The target is translation initiation factor 1A: MPEEEPIRVRLPEGKQVLGIVEELLGASRFRVSCKDGHTRICRIPGKFRKRANISVGDIVLVEPWDVESEEKGDILWIYTKTHANWLRQKGYI

The starting binder is a nanobody, numbered sequentially along its chain: QVQLQESGGGLVQAGGSLRLSCAVSGSISSFYALDWYRQAPGKQRELVASLILGPNTDYADSVKGRFTITRDNAKNTVYLQMNSLKPEDTAVYYCHAERYKGRGSDDTYEYWGQGTQVTVSS

Folding the sequences together gives this model.
């Protein structure tokens, strides 16, 4: 059976962190203020930039790079407004 | 390396349902894209359903409302629920996944399963 919570919200696993998009930098790159206290330049694959529809203020799931881990990351997930509100209400971000 | 193995295919009558599974030999939590493709004999492989960068899903027009893609990170498995099956859904169905290649690279890793046959009889 699925989780018993009314909203299924993906949570960070391992080194992943939640973050808030602070700035769109162009070329599929984003400045993201992450919950662990680091601000990272994060990317999505260029082939998906038109489909991703990321805006300032969006909550995203970031996997920091293995090198420059405090400065760089990869965006794995872009939360809906509803899921972002849930994350805030529960204190995850 | 990561390996993908599909299961759950078979023969079903039109109007029936099947659930495909794709077992991943590693963690799926770091993948930004998890997809299903299909290929009918003599045709090119086509995208069926996709989970890319979030909960919004892309479906081929021909399967919208009938097929549902889901993921279970705890079991490292991707599913395709196929309802209201039609003979034109007959194909080999392939699991596909992509993740970032790593630091300093714009390239991605892409993985394919070996496929599972779905046959829908009229």
């Amino acid at each position: 059976m699925p989780e018993e919570e009314p909203i299924r919200v993906r949570l960070p696993e391992g080194k992943q962190v939640l973050g808030i998009v602070e700035e769109l930098l162009g070329a599929s790159r984003f400045r993201v203020s992450c919950k662990d206290g680091h601000t990272r330049i994060c990317r999505i694959p260029g082939k998906f930039r038109k489909r991703a529809n990321i805006s300032v203020g969006d909550i995203v799931l970031v996997e920091p790079w293995d090198v420059e881990s405090e400065e760089k990351g990869d965006i794995l997930w872009i939360y809906t407004k509803t899921h972002a509100n849930w994350l805030r209400q529960k204190g995850y971000i | 390396q990561v390996q993908l193995q599909e299961s759950g295919g078979g023969l079903v009558q039109a109007g029936g349902s099947l659930r495909l599974s794709c077992a991943v030999s590693g963690s799926i939590s770091s993948f930004y894209a998890l997809d299903w493709y299909r290929q009918a004999p003599g045709k090119q492989r086509e995208l069926v359903a996709s989970l890319i960068l979030g909960p919004n899903t892309d479906y081929a027009d021909s399967v919208k409302g009938r097929f549902t893609i889901t993921r279970d990170n705890a079991k490292n498995t991707v599913y395709l629920q196929m309802n209201s099956l039609k003979p034109e859904d007959t194909a080999v169905y392939y699991c596909h996944a992509e993740r970032y290649k790593g630091r300093g690279s714009d390239d991605t890793y892409e993985y394919w399963g070996q496929g599972t046959q779905v046959t829908v009889s009229s």

All structures and binding outcomes here come from computational prediction, not measurement.

## Round 1

What does S29L+R103N do to the starting nanobody?

It is predicted to strengthen binding greatly, and the variant becomes the incumbent. In CDR1, L29 keeps a backbone hydrogen bond to target R10, loses one to Q16 and adds packing against R10 and W77. In CDR3, N103 trades arginine's contacts with target W65 and V67 for hydrogen bonds to D66 and D74. The pose also shifts, and neither change can take sole credit.

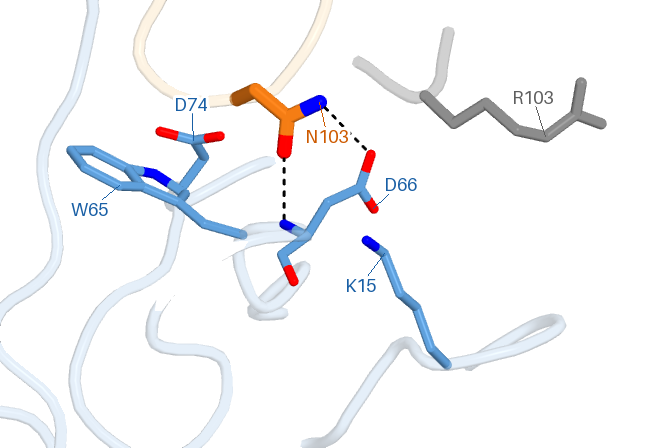
R103N near target K15, W65, D66 and D74, with the old binder overlaid on the new pose (old side chain gray, new orange, target blue). Dashes in these pictures mark polar contacts in a single prediction; a bond that most other predictions lack is treated as absent in the text.

## Round 2

How does Y32E, in CDR1, affect the incumbent?

Predicted affinity increases, so the change stays. Tyrosine lay against target I44, P45, F48 and L76 and hydrogen-bonded to the I75 backbone. Glutamate retains only the F48 and L76 contacts but forms a salt bridge with target R10. Pairing that positive charge seems worth more than the ring's broader packing.

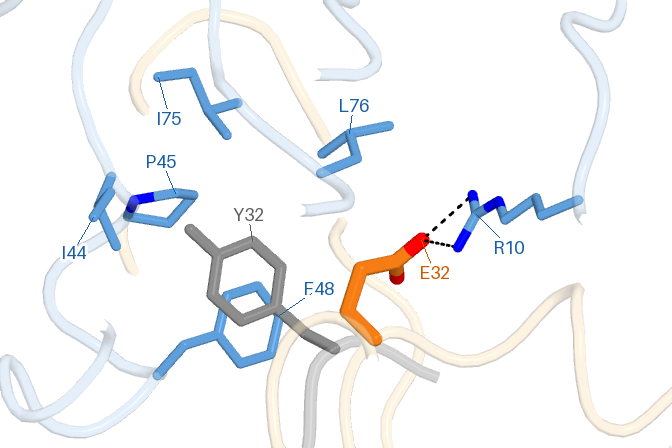
Y32E among target R10, P45, F48 and L76.

## Round 3

What follows from E32Y+D106S?

The predicted effect is strongly negative, and the incumbent stands. Y32 gives up the salt bridge to target R10, while S106 in CDR3 loses aspartate's bridge to target R43 and its hydrogen bond to the G46 backbone. Removing acidic partners from two arginines probably accounts for the drop.

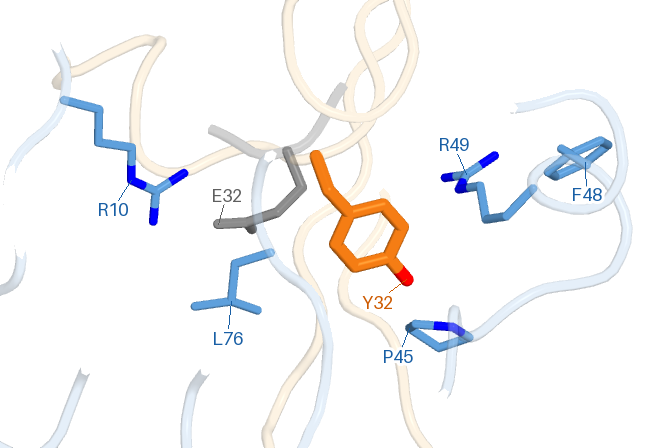
E32Y with target R10, P45, F48 and L76.

## Round 4

How does L53G+D106E fare?

The pair is predicted to weaken binding and is discarded. In CDR2, G53 keeps the backbone hydrogen bond to target I78 but has no side chain to fill the hydrophobic patch of I44, F48, L76 and I78. The longer E106 pairs with target R49 instead of R43. Either difference could contribute.

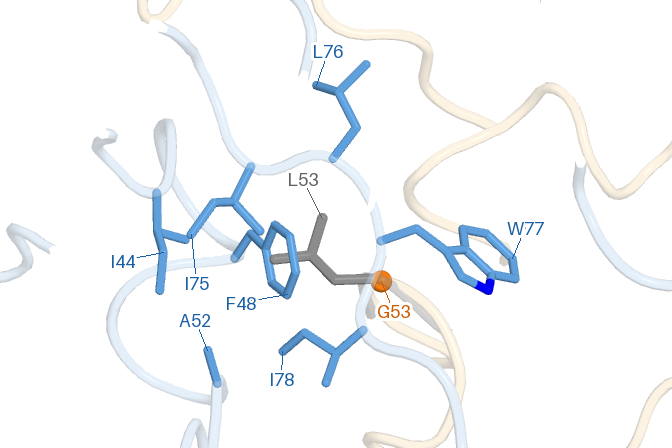
L53G beside target I44, F48, L76 and I78.

## Round 5

What happens with L29P?

Predicted affinity decreases sharply, so leucine remains. It touched target R8, V9, R10 and W77 and made a backbone hydrogen bond to R10, whereas proline holds no lasting contact. Proline has no amide hydrogen and restricts the backbone, which may keep this part of CDR1 from settling on the target.

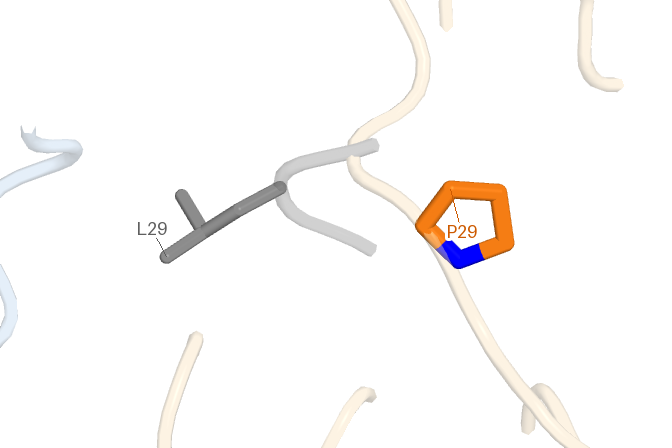
L29P with the old binder overlaid on the new pose and no target residue near enough to draw.

## Round 6

Where does F31Y+N56S leave the design?

Predicted binding is about the same, and the incumbent is retained. Either ring at CDR1 position 31 only grazes target R10 and W77. In CDR2, S56 still touches target A52 but loses a hydrogen bond to the target's N53 backbone, apparently at little net cost.

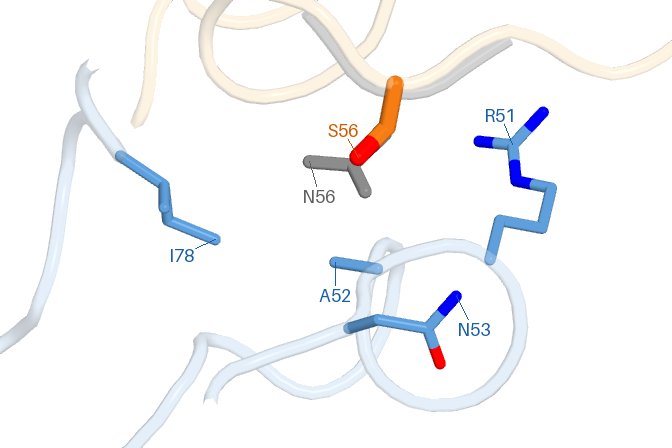
N56S near target R51, A52, N53 and I78.

## Round 7

What is the effect of S30R+E32L in CDR1?

The predicted effect is negative, and neither change is kept. R30 gains a salt bridge with target E13, while L32 rests against target P45, F48 and L76 but cannot pair with R10. The new bridge and extra packing seem not to repay the loss of glutamate.

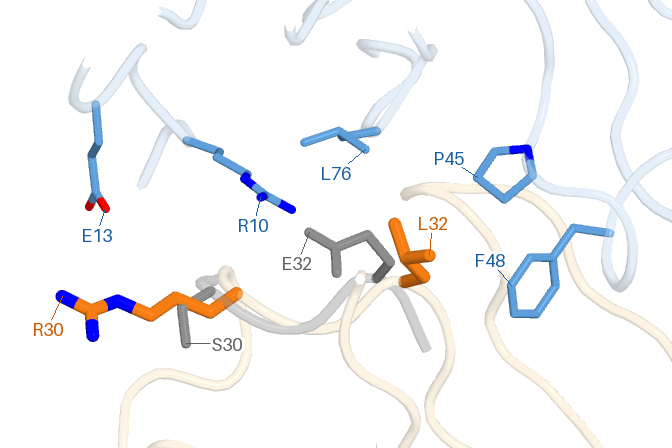
S30R+E32L with target R10, E13, P45, F48 and L76.

## Round 8

How does the design respond to Y100I in CDR3?

The change is predicted to strengthen binding and joins the incumbent. Isoleucine gives up tyrosine's packing and hydrogen bond with target D74, keeps P45 and L76, and adds F48. A compact, nonpolar side chain plausibly suits this hydrophobic surface better. Nearby, binder S105 gains a backbone hydrogen bond to target R43.

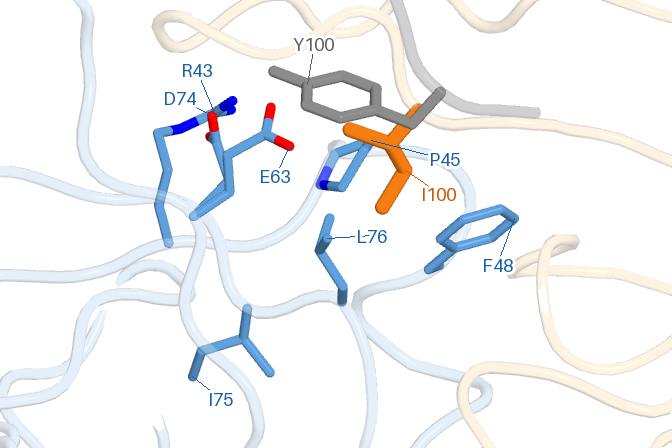
Y100I among target P45, F48, D74 and L76.

## Round 9

What comes of P55R+N103T?

Predicted affinity decreases, leaving the incumbent in place. In CDR2, R55 preserves contact with target I78 and T80 and adds hydrogen bonds to the target backbone. T103 exchanges asparagine's hydrogen bonds to target D66 and D74 for others to K15 and E63. That exchange may be unfavorable, or CDR2 may miss proline's rigidity.

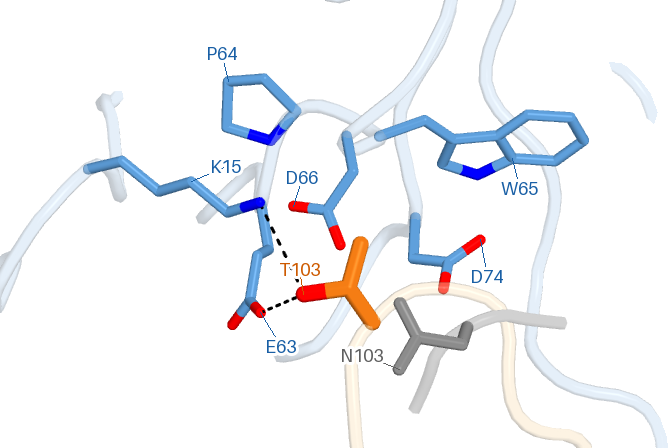
N103T near target K15, E63, D66 and D74, with the old binder overlaid on the new pose.

## Round 10

What does D58E do in CDR2?

The predicted effect is neutral, and aspartate stays. Both acids lie against target R51 and form a salt bridge with it, so the flexible arginine appears to accommodate the extra length.

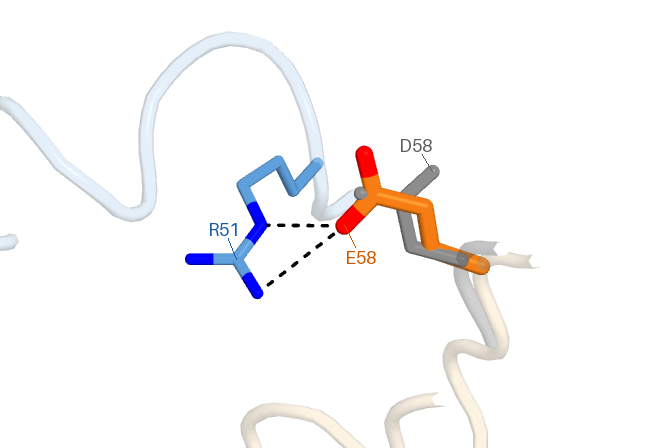
D58E beside target R51.

## Round 11

How does L29Q+D58Q compare with the incumbent?

It is predicted to weaken binding and is set aside. Q29 hydrogen-bonds to the backbone of target R8 but loses leucine's packing against R8 and W77. Q58 reduces the salt bridge with target R51 to a hydrogen bond. Lost hydrophobic contact and lost charge are both plausible causes.

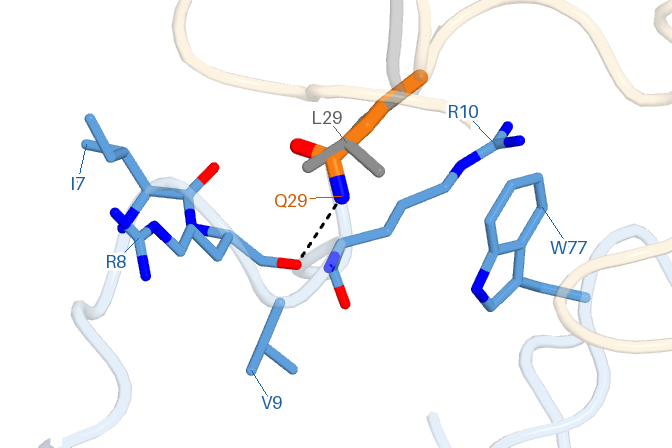
L29Q with target R8, V9, R10 and W77.

## Round 12

What results from A33M+N103H?

Predicted affinity decreases steeply, and both changes are dropped. M33 in CDR1 touches target F48, as alanine did. H103 keeps a hydrogen bond to target D66 but loses those to the D66 backbone and D74. Binder G104 and S105 each lose a backbone hydrogen bond too, suggesting a disturbed CDR3, although methionine's bulk may also matter.

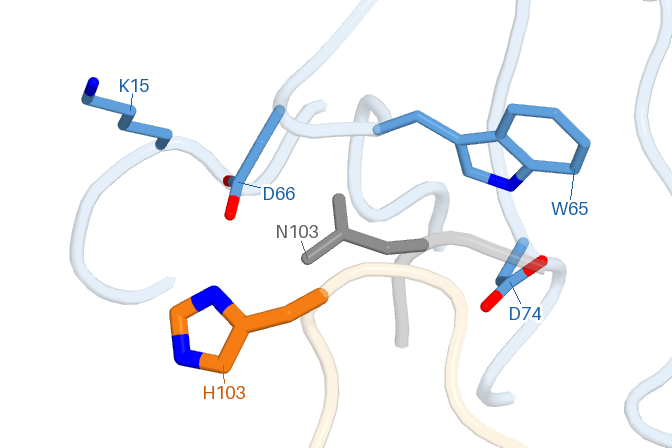
N103H near target K15, W65, D66 and D74.

## Round 13

What happens with L53K?

The predicted effect is strongly negative, so leucine is kept. No reliable pose emerges for the variant, leaving its contacts unknown. Leucine sat against target I44, F48, L76 and I78, and burying a charge among these nonpolar residues would probably be costly.

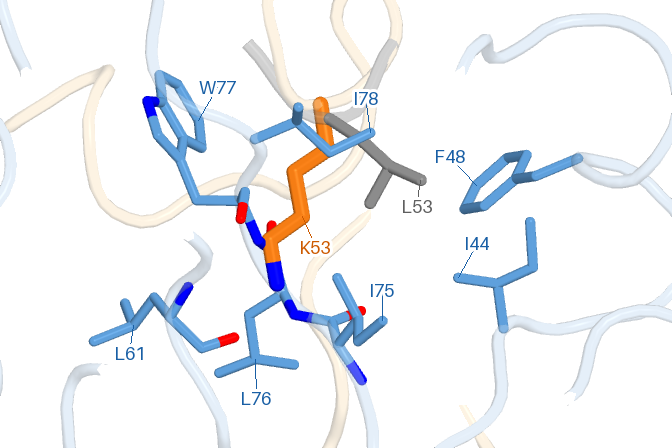
L53K overlaid on the earlier design's pose, near target I44, F48, L76 and I78.

## Round 14

How does L53Y+N103Y turn out?

It is predicted to weaken binding greatly, and the incumbent holds. Y53 touches more target residues than leucine, adding A52, I75 and W77. Y103 loses the hydrogen bond to target D66's backbone, and binder D58 loses its bridge to target R51. The contacts do not readily explain so large a drop, though two bulky rings may strain the fit.

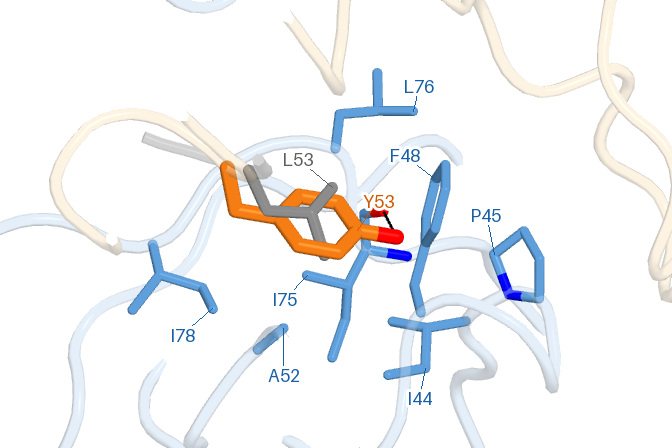
L53Y among target I44, F48, A52, I75, L76 and I78.

## Round 15

What does F31W+G54F bring?

A decrease in predicted affinity, so neither change carries forward. W31 stays at the fringe of the interface. F54 in CDR2 packs against target W77, T80 and H83, where glycine made little contact, but binder P55 and R71 lose their contacts with T80 and W77, respectively. The ring may simply displace its neighbors.

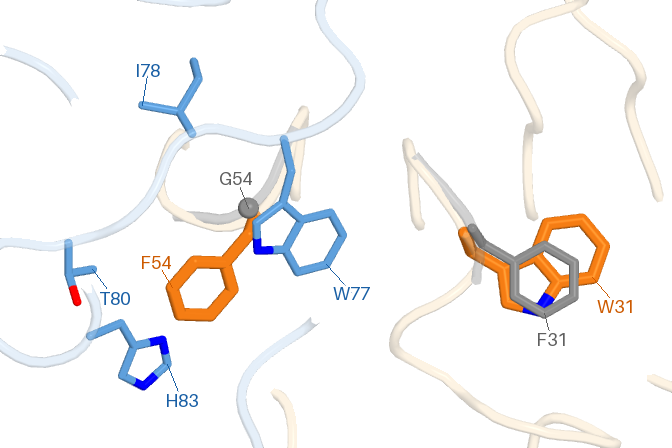
F31W+G54F with target W77, I78, T80 and H83.

## Round 16

What is the outcome of E32Y+N103R?

Predicted affinity decreases sharply, and the incumbent is unchanged. Both changes restore starting residues. Y32 spreads over target I44, P45 and F48 but forfeits the R10 salt bridge, while R103 touches target W65 and loses the hydrogen bonds to D66. Both polar losses probably contribute.

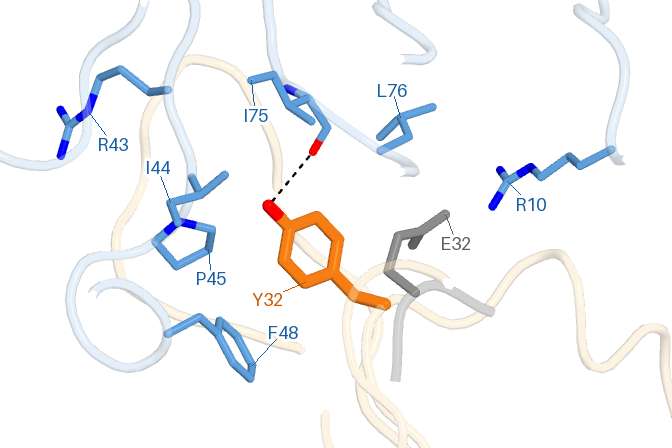
E32Y near target R10, I44, P45, F48 and I75.

## Round 17

How does E32Y+P55S affect the design?

The predicted effect is large and negative, and the pair is rejected. Y32 again lacks the bridge to target R10, and S55 scarcely reaches target I78 and T80, where proline rested. Binder L53 and I100 both lose contact with target F48, suggesting that tyrosine competes with them for that surface.

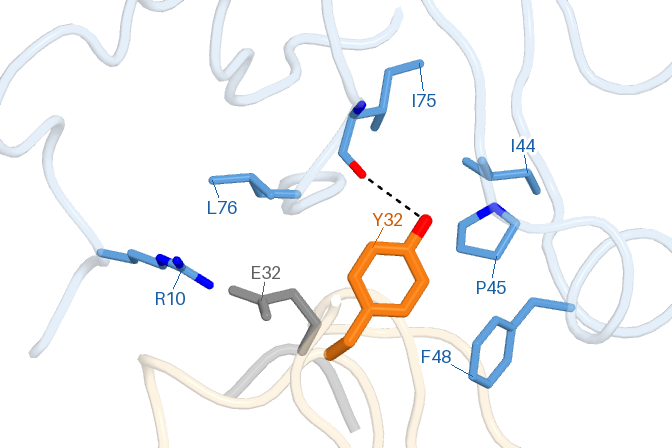
E32Y beside target R10, I44, P45, F48 and L76.

## What the target wants

The best design carries S29L+Y32E+Y100I+R103N and is predicted to bind far more strongly than the starting nanobody: QVQLQESGGGLVQAGGSLRLSCAVSGSILSFEALDWYRQAPGKQRELVASLILGPNTDYADSVKGRFTITRDNAKNTVYLQMNSLKPEDTAVYYCHAERIKGNGSDDTYEYWGQGTQVTVSS

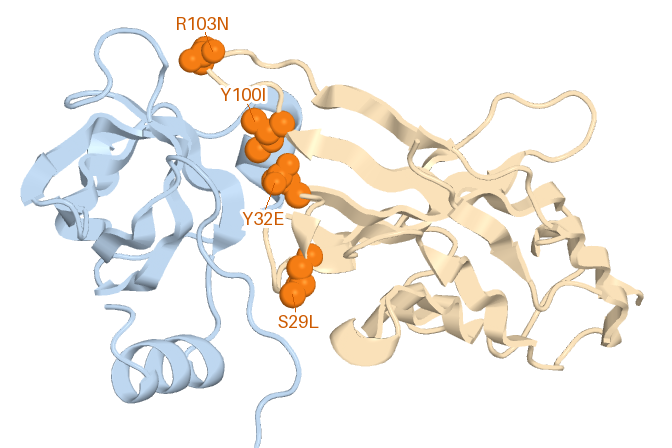
The whole final complex, with the target pale blue, the binder pale orange and side chains that differ from the start as orange spheres.

The predictions favor medium-sized aliphatic side chains on the target's nonpolar surfaces. Binder L53 and I100 share the patch around target F48 and L76, while binder L29 covers target W77 and the nearby R8 and R10.

Around that core, they favor acids facing the target's basic residues. The clearest case is binder E32 with target R10. Binder D106, E98 and D58 pair with target R43, K47 and R51, respectively, though their individual worth is less certain, and either acid serves at 58. Asparagine appears best at binder position 103, where it alone among the residues tried bonds to both the side chain and backbone of target D66, but that position is never changed by itself.

The predictions argue against proline at binder position 29, lysine at 53, and tyrosine at 32 or 100. Paired changes also caution against glycine or tyrosine at 53, added bulk at 33 or 54, and replacing P55. Extra contacts alone do not ensure higher predicted affinity, particularly when they displace existing ones.